Client: My target is a YkoP-like domain-containing protein from Brevibacillus, possibly just one domain of it.

Target sequence: MNVAMLTLWGIWDKIYHCCRRLHYIQREQNIFRYTILPYSGEKLETKNGYVIQKGDLVIRLHIHNYLLAKRSKGIHSDVQIGLALVREVKRSLPQLANVVKSHPKEREIKGIVGTTLLFKGSGQLGFSISPVPDIWYFRFKRWYLTLLKIVMHPSGRKAPTSMEPLTRVYMAKEELLDRF

Starting 70-residue minibinder: MEKLSDKEKIKLAAMIIYEAILDELPDDATLEELKKQFKKLKKEYKKEKEDFSELIDFLFKEFEKILKEI

Modelled complex:
Amino acid sequence: MNVAMLTLWGIWDKIYHCCRRLHYIQREQNIFRYTILPYSGEKLETKNGYVIQKGDLVIRLHIHNYLLAKRSKGIHSDVQIGLALVREVKRSLPQLANVVKSHPKEREIKGIVGTTLLFKGSGQLGFSISPVPDIWYFRFKRWYLTLLKIVMHPSGRKAPTSMEPLTRVYMAKEELLDRF
Amino acid sequence: MEKLSDKEKIKLAAMIIYEAILDELPDDATLEELKKQFKKLKKEYKKEKEDFSELIDFLFKEFEKILKEI
């Protein structure tokens, strides 16, 4: 990614922060942005048997893609970019756990849920993984996240012939707080 | 001074607008709700920058083309 794109993306990220409802945990240090809302998808069961179902209050996670891009600058290998994502998620989970512990609605929050392209190491970080339905919203989100991956990659003119599947990654509140 | 190619401008615009739209939509959003979000974004930035209004309109047209292909 060239410097002009990073600069303009950085300006947008600042405007986005001022204008959107997403919360930052620690804007320059934590890879997560989040909102809190009722879960609207299909029933989820975690590795340890906790259940998240429609209407349960959850933290919806979003990757701070600009920050990830800044921290991935100069990395040229697909493998090393993937490892950078895993490292940033691992560093970011303890602060997310603290946000949940101190939240006024902590007792109502059932878990954390994100939607992302499948990546190695998500299970080892403590996430459970579930497929998403094959509907227009998730087909478009998969397309968007694949485009973003291509833009972040230094040689990003070549996409894989097949796209990685879009998945839900999730953790019950109890699992997050026990682990972090 | 470095200039962006037209291809790079389109990719950056797509990242900006689609991120703003997707982050506000629920997982079960309809296409009508998507259309409303483009209109909302255009209204929110209308007072600040004329260039963003034209960019948002362009990206909505490109989004419609993409939906026909997928």

What is the site like?

Consultant: It is mostly helical. The target offers hydrophobic surfaces around W12 and I15 and around W136, F140 and Y144, with positive charges at R33, R60 and R168. Every structure and change in binding here is computed, not measured.

Client: How would you classify the I16L+Y45F candidate's affinity?

Consultant: Enhanced, by prediction. On the binder's first helix, L16 keeps the contact with target W12 and adds a backbone hydrogen bond to it. On the second, F45 lacks tyrosine's hydroxyl and moves from target W12 and I15 to K14. The whole binder shifts, so neither replacement earns sole credit. This becomes the reference, the best design so far, on which candidates are built and judged.

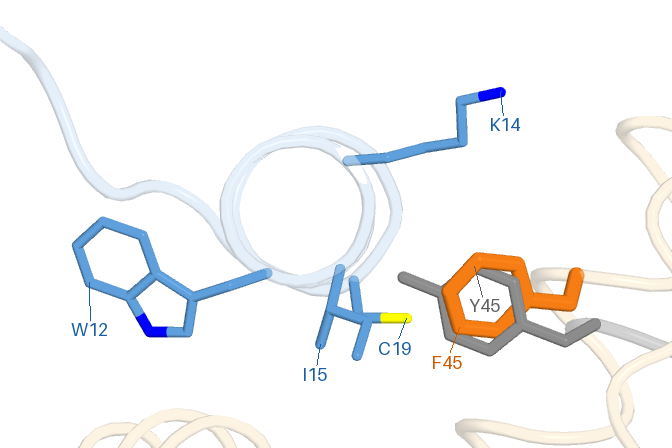
Y45F near target W12, K14, I15 and C19, with the old side chain gray, the new one orange and target residues blue. Dashes in these pictures mark polar contacts in a single prediction; the text goes by what most predictions agree on, which may be fewer bonds.

Client: How's binding affected by M15I+D27E?

Consultant: Positively, in the model, and both are kept. In the first helix, I15 retains target Y144 and L147 but loses L148. In the following loop, E27 keeps target F138 and the R168 salt bridge, adding contact with Y137 and a hydrogen bond to S40. Glutamate's extra reach may help.

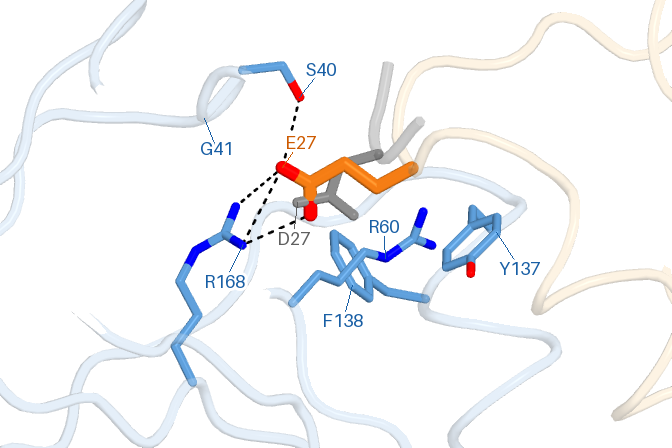
D27E among target S40, Y137, F138 and R168.

Client: Any binding benefit from A13M+L55K?

Consultant: None, it's a predicted liability. Binder M13 extends beyond target L8 to W9 and W12, while third-helix K55 trades target I11 for T7. Putting a charge where leucine met a hydrophobic surface may outweigh the added packing.

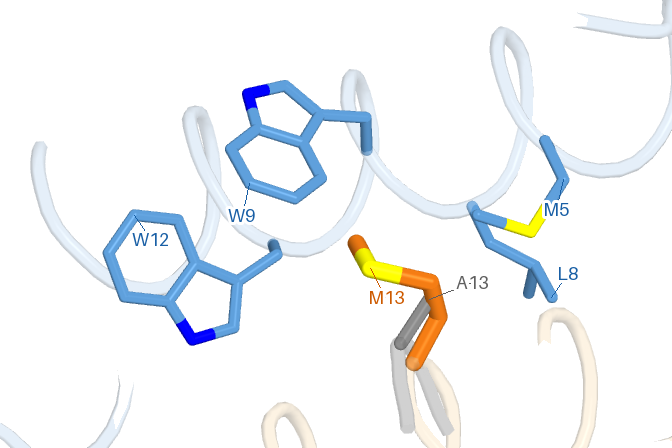
A13M beside target M5, L8, W9 and W12.

Client: With L34E+F63L, does the binder become less sticky?

Consultant: Yes, it's expected to be far less sticky. Binder position 34 loses target W136, position 63 loses both W136 and F140, and the binder repositions. A charged residue and a smaller one probably cover those rings poorly.

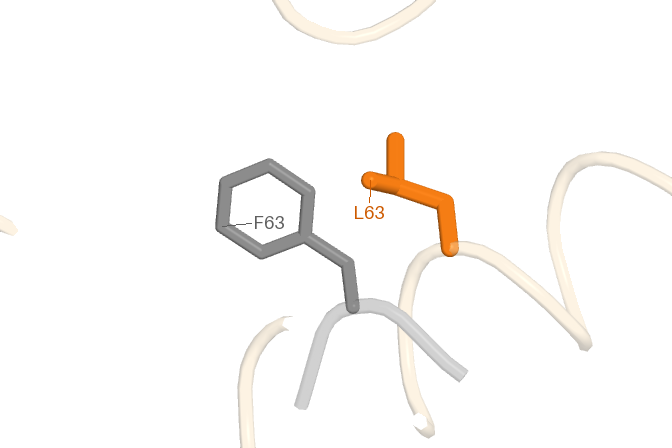
F63L, with the old binder laid onto the new pose and no target residue close enough to draw.

Client: Does A29L+L67F weaken binding?

Consultant: Yes, greatly, by prediction. Binder A29 made a backbone hydrogen bond to target W136, and third-helix L67 rested against target W136 and F140. Bulkier residues might crowd that patch, but the candidate cannot be placed reliably, so its contacts are unknown.

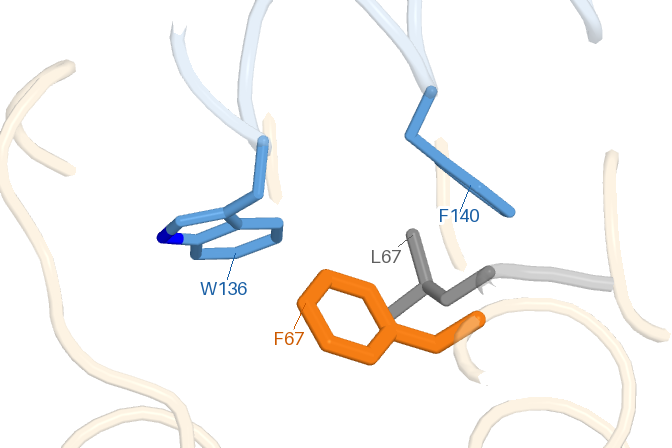
L67F beside target W136 and F140.

Client: Is I17R+L34G affinity-enhancing, affinity-reducing or neutral?

Consultant: Strongly affinity-reducing, as modelled. Binder position 17 gives up target I11, W12 and I15, position 34 gives up target W136, and the pose changes. Arginine likely suits that greasy surface badly, while glycine offers no side chain and can loosen a helix.

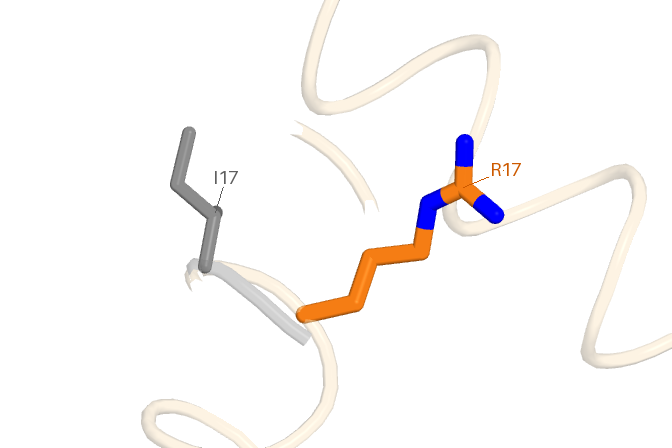
I17R, with the old binder overlaid on the new pose and no target residue within drawing range.

Client: What does E27D+F45Y do to binding?

Consultant: Predicted binding falls sharply. Binder D27 forms salt bridges with target R60 and R168 but loses S40 and Y137. Binder Y45 loses its hold on target I11, K14 and I15. Either reversion could be responsible.

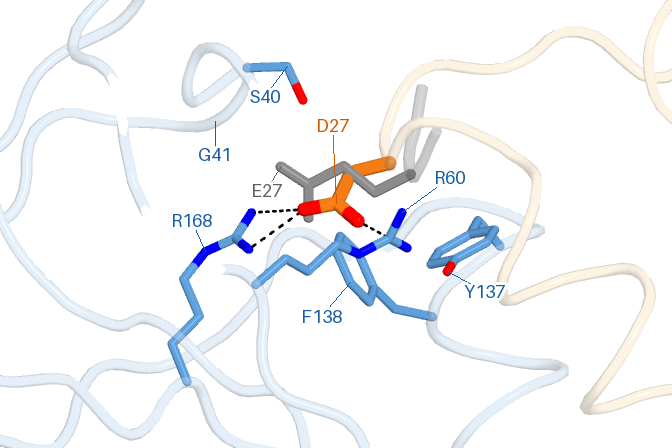
E27D among target S40, R60, Y137 and R168.

Client: Anything gained from L12F+E24Q?

Consultant: No real benefit or harm is predicted, so the reference stays. Binder F12 settles against target L148 and V151, which leucine only grazed, and Q24 touches target C19 as glutamate did. Lost contacts with target I15 may offset the ring's gain.

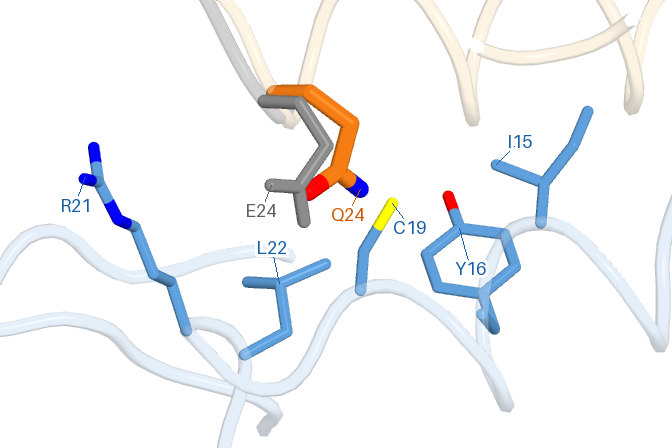
E24Q near target I15, Y16, C19 and R21.

Client: Is the binder less sticky with A20P+E44M?

Consultant: Yes, less sticky in the model. Binder P20 adds target W12 to its I15 contact, and M44 stays against target C19's neighbour, C18. That explains little, though proline may distort the first helix by removing a backbone hydrogen-bond donor.

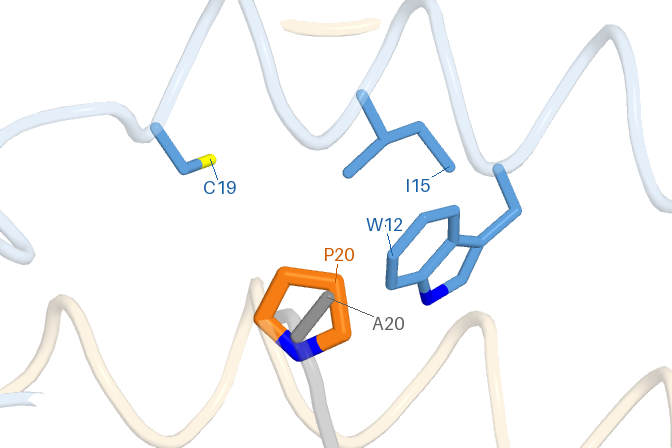
A20P beside target W12, I15 and C19.

Client: Does E8F+E44V weaken binding?

Consultant: No, computed binding looks about the same, and neither is kept. Binder F8 turns a glancing contact with target V151 into packing, and V44 still meets target C18. Extra hydrophobicity here seems to buy little.

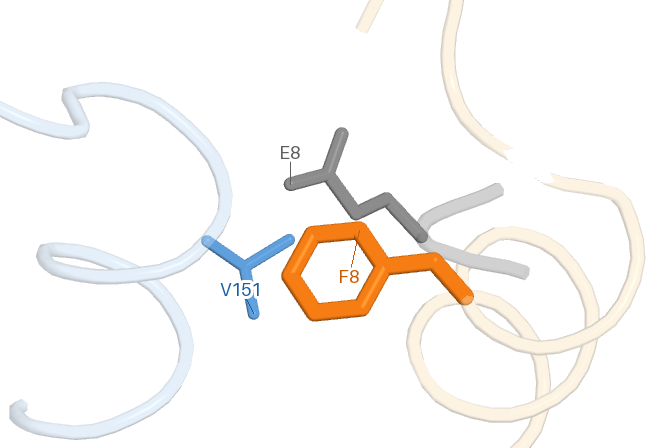
E8F beside target V151.

Client: How would you classify L22M+L34F?

Consultant: As affinity-enhancing in the predictions, making it the new reference. Late in the first helix, M22 keeps target Y137, F140 and Y144 and also reaches W136. Second-helix F34 meets that same tryptophan, as leucine did. A flexible methionine and an aromatic ring may together fit this aromatic cluster more closely.

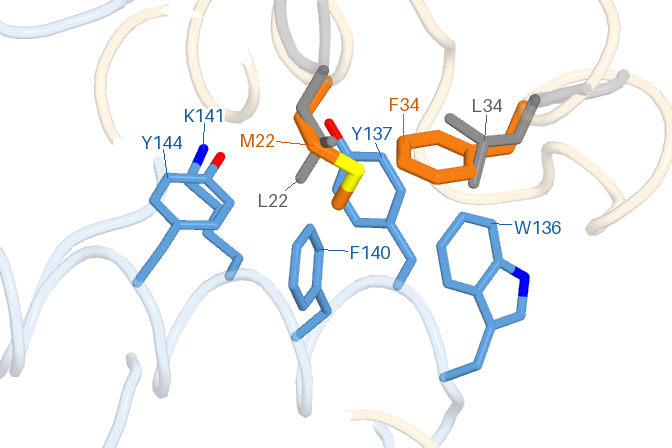
L22M+L34F against target W136, Y137, F140 and Y144.

Client: How's binding affected by M22L+E27I?

Consultant: Very negatively, as computed. Binder L22 loses target F140 and Y144 while picking up K141. Binder I27 still lies against target Y137 and F138 but cannot make the R168 salt bridge or the hydrogen bond to G41's backbone. Both sets of losses plausibly matter.

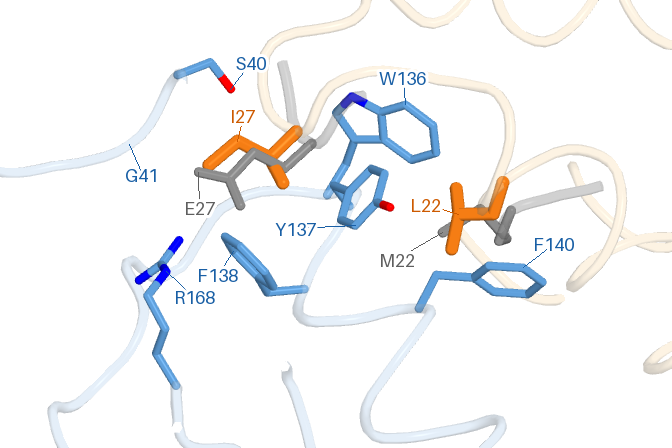
M22L+E27I among target G41, Y137, F138, F140 and R168.

Client: Any benefit from E19K+F45Y?

Consultant: None, it's expected to hurt. First-helix E19 hydrogen-bonded to target N65 and leaned on Y144. Lysine only brushes them and may be repelled by target R33. Meanwhile the pose shifts, and binder Y45 exchanges target K14 for W12 and C19, so the cause is uncertain.

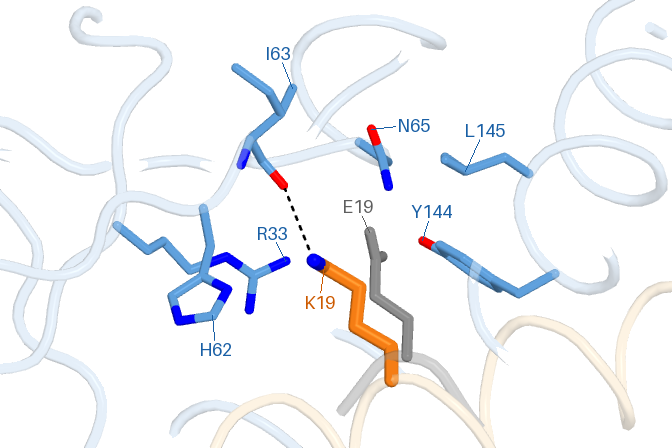
E19K near target R33, H62, N65 and Y144.

Client: Does M1E+A29W make the binder less sticky?

Consultant: Yes, much less, by prediction. The binder's first residue loses target Y66 and M152, while loop residue W29 merely keeps the backbone hydrogen bond to target W136. The contacts don't readily explain so large a drop.

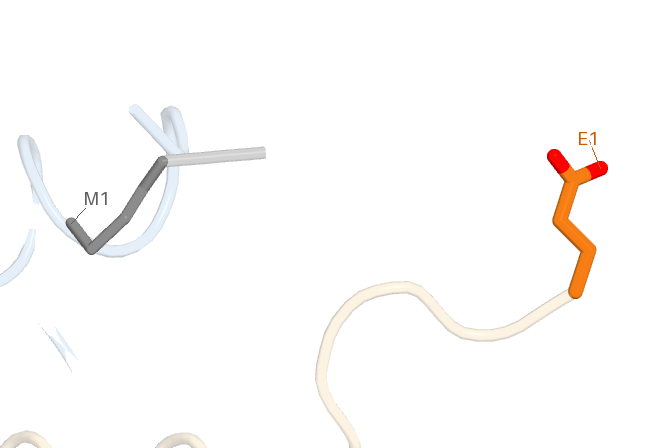
M1E, with the old binder superimposed on the new pose and no target residue near enough to show.

Client: Is binding weakened by E27D+L41F?

Consultant: Yes, in the model it is. Binder D27 gains a salt bridge to target R60 but loses the hydrogen bond to G41. Second-helix F41 meets target C18 instead of I15. The shorter acid or the displaced packing could be the cost.

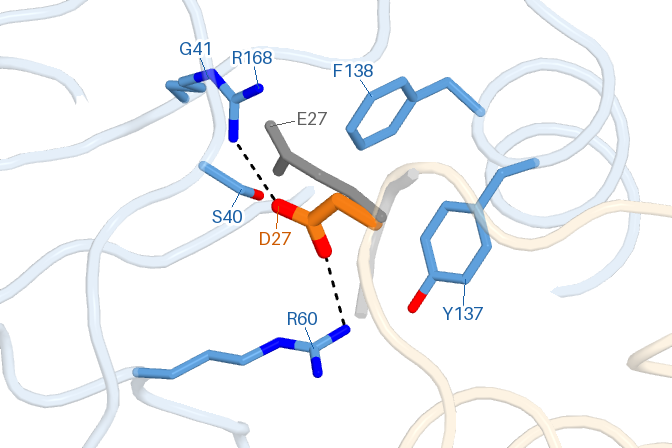
E27D near target G41, R60, F138 and R168.

Client: Which affinity class fits M22A+E27D?

Consultant: Strongly affinity-reducing, by prediction. Binder A22 keeps its backbone hydrogen bond to target Y137 but nestles against only Y144, and binder D27 again trades target G41 for R60. Alanine is probably too small for the aromatic cluster.

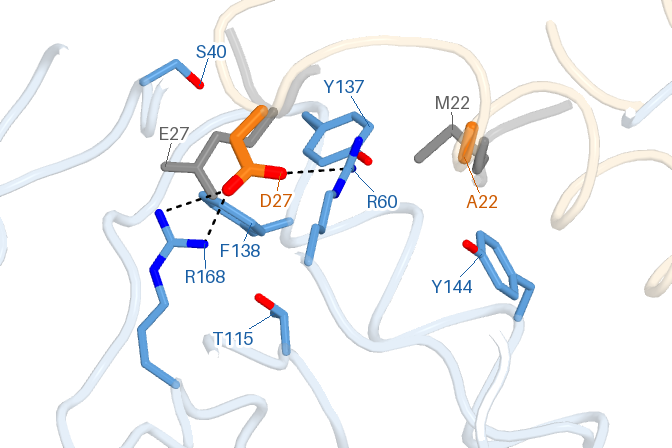
M22A+E27D among target R60, Y137, Y144 and R168.

Client: How does binding respond to A14G+I17V?

Consultant: Positively, in the model, and both are kept. In the first helix, G14 skims target W143 and L147 where alanine had no lasting contact, and V17 loses target I15. The binder shifts, bringing its L4 onto target A4 and M5 and letting its E8 hydrogen-bond to target N2. Local contacts don't explain the gain, but smaller residues may let the helix reseat.

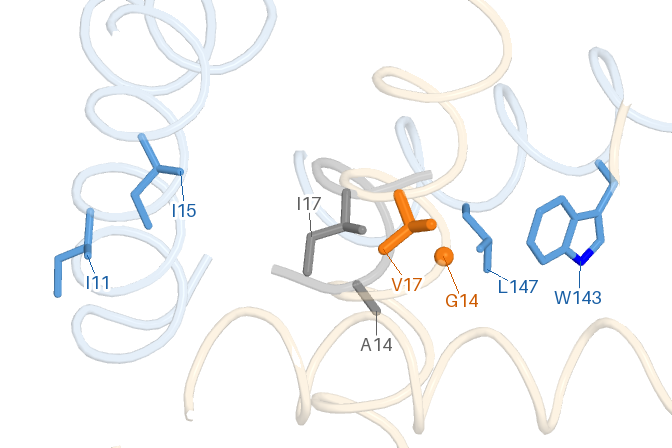
A14G+I17V with target I11, I15, W143 and L147.

Client: Which design is best overall?

Consultant: That one, carrying A14G+M15I+I16L+I17V+L22M+D27E+L34F+Y45F. Its predicted binding is far better than the starting design's, and its interface is modelled with confidence.

Final sequence: MEKLSDKEKIKLAGILVYEAIMDELPEDATLEEFKKQFKKLKKEFKKEKEDFSELIDFLFKEFEKILKEI

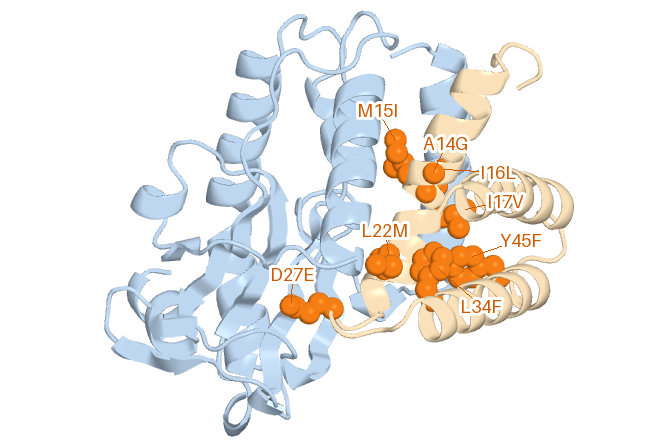
The final complex, with the target pale blue, the binder pale orange and side chains that differ from the start as orange spheres.

Client: So what does this target want from a binder?

Consultant: The predictions favor hydrophobic cover on both helical patches. Binder L12, L16 and F45 cover the surface around target W9 and W12. Binder I15, Y18, flexible M22 and aromatic F34 cover the target's stretch from W136 to V151.

They also favor well-placed acids: binder E19 and D23 at target R33, and E27 at target R168. Small residues at binder positions 14 and 17 are favored together.

Because replacements came in pairs, individual blame is uncertain. Still, the predictions argue against shortening or neutralizing binder E27, reversing the charge at 19, shrinking 22, 34 or 63, putting charges at 17, 34 or 55, adding bulk at 29, or placing proline at 20.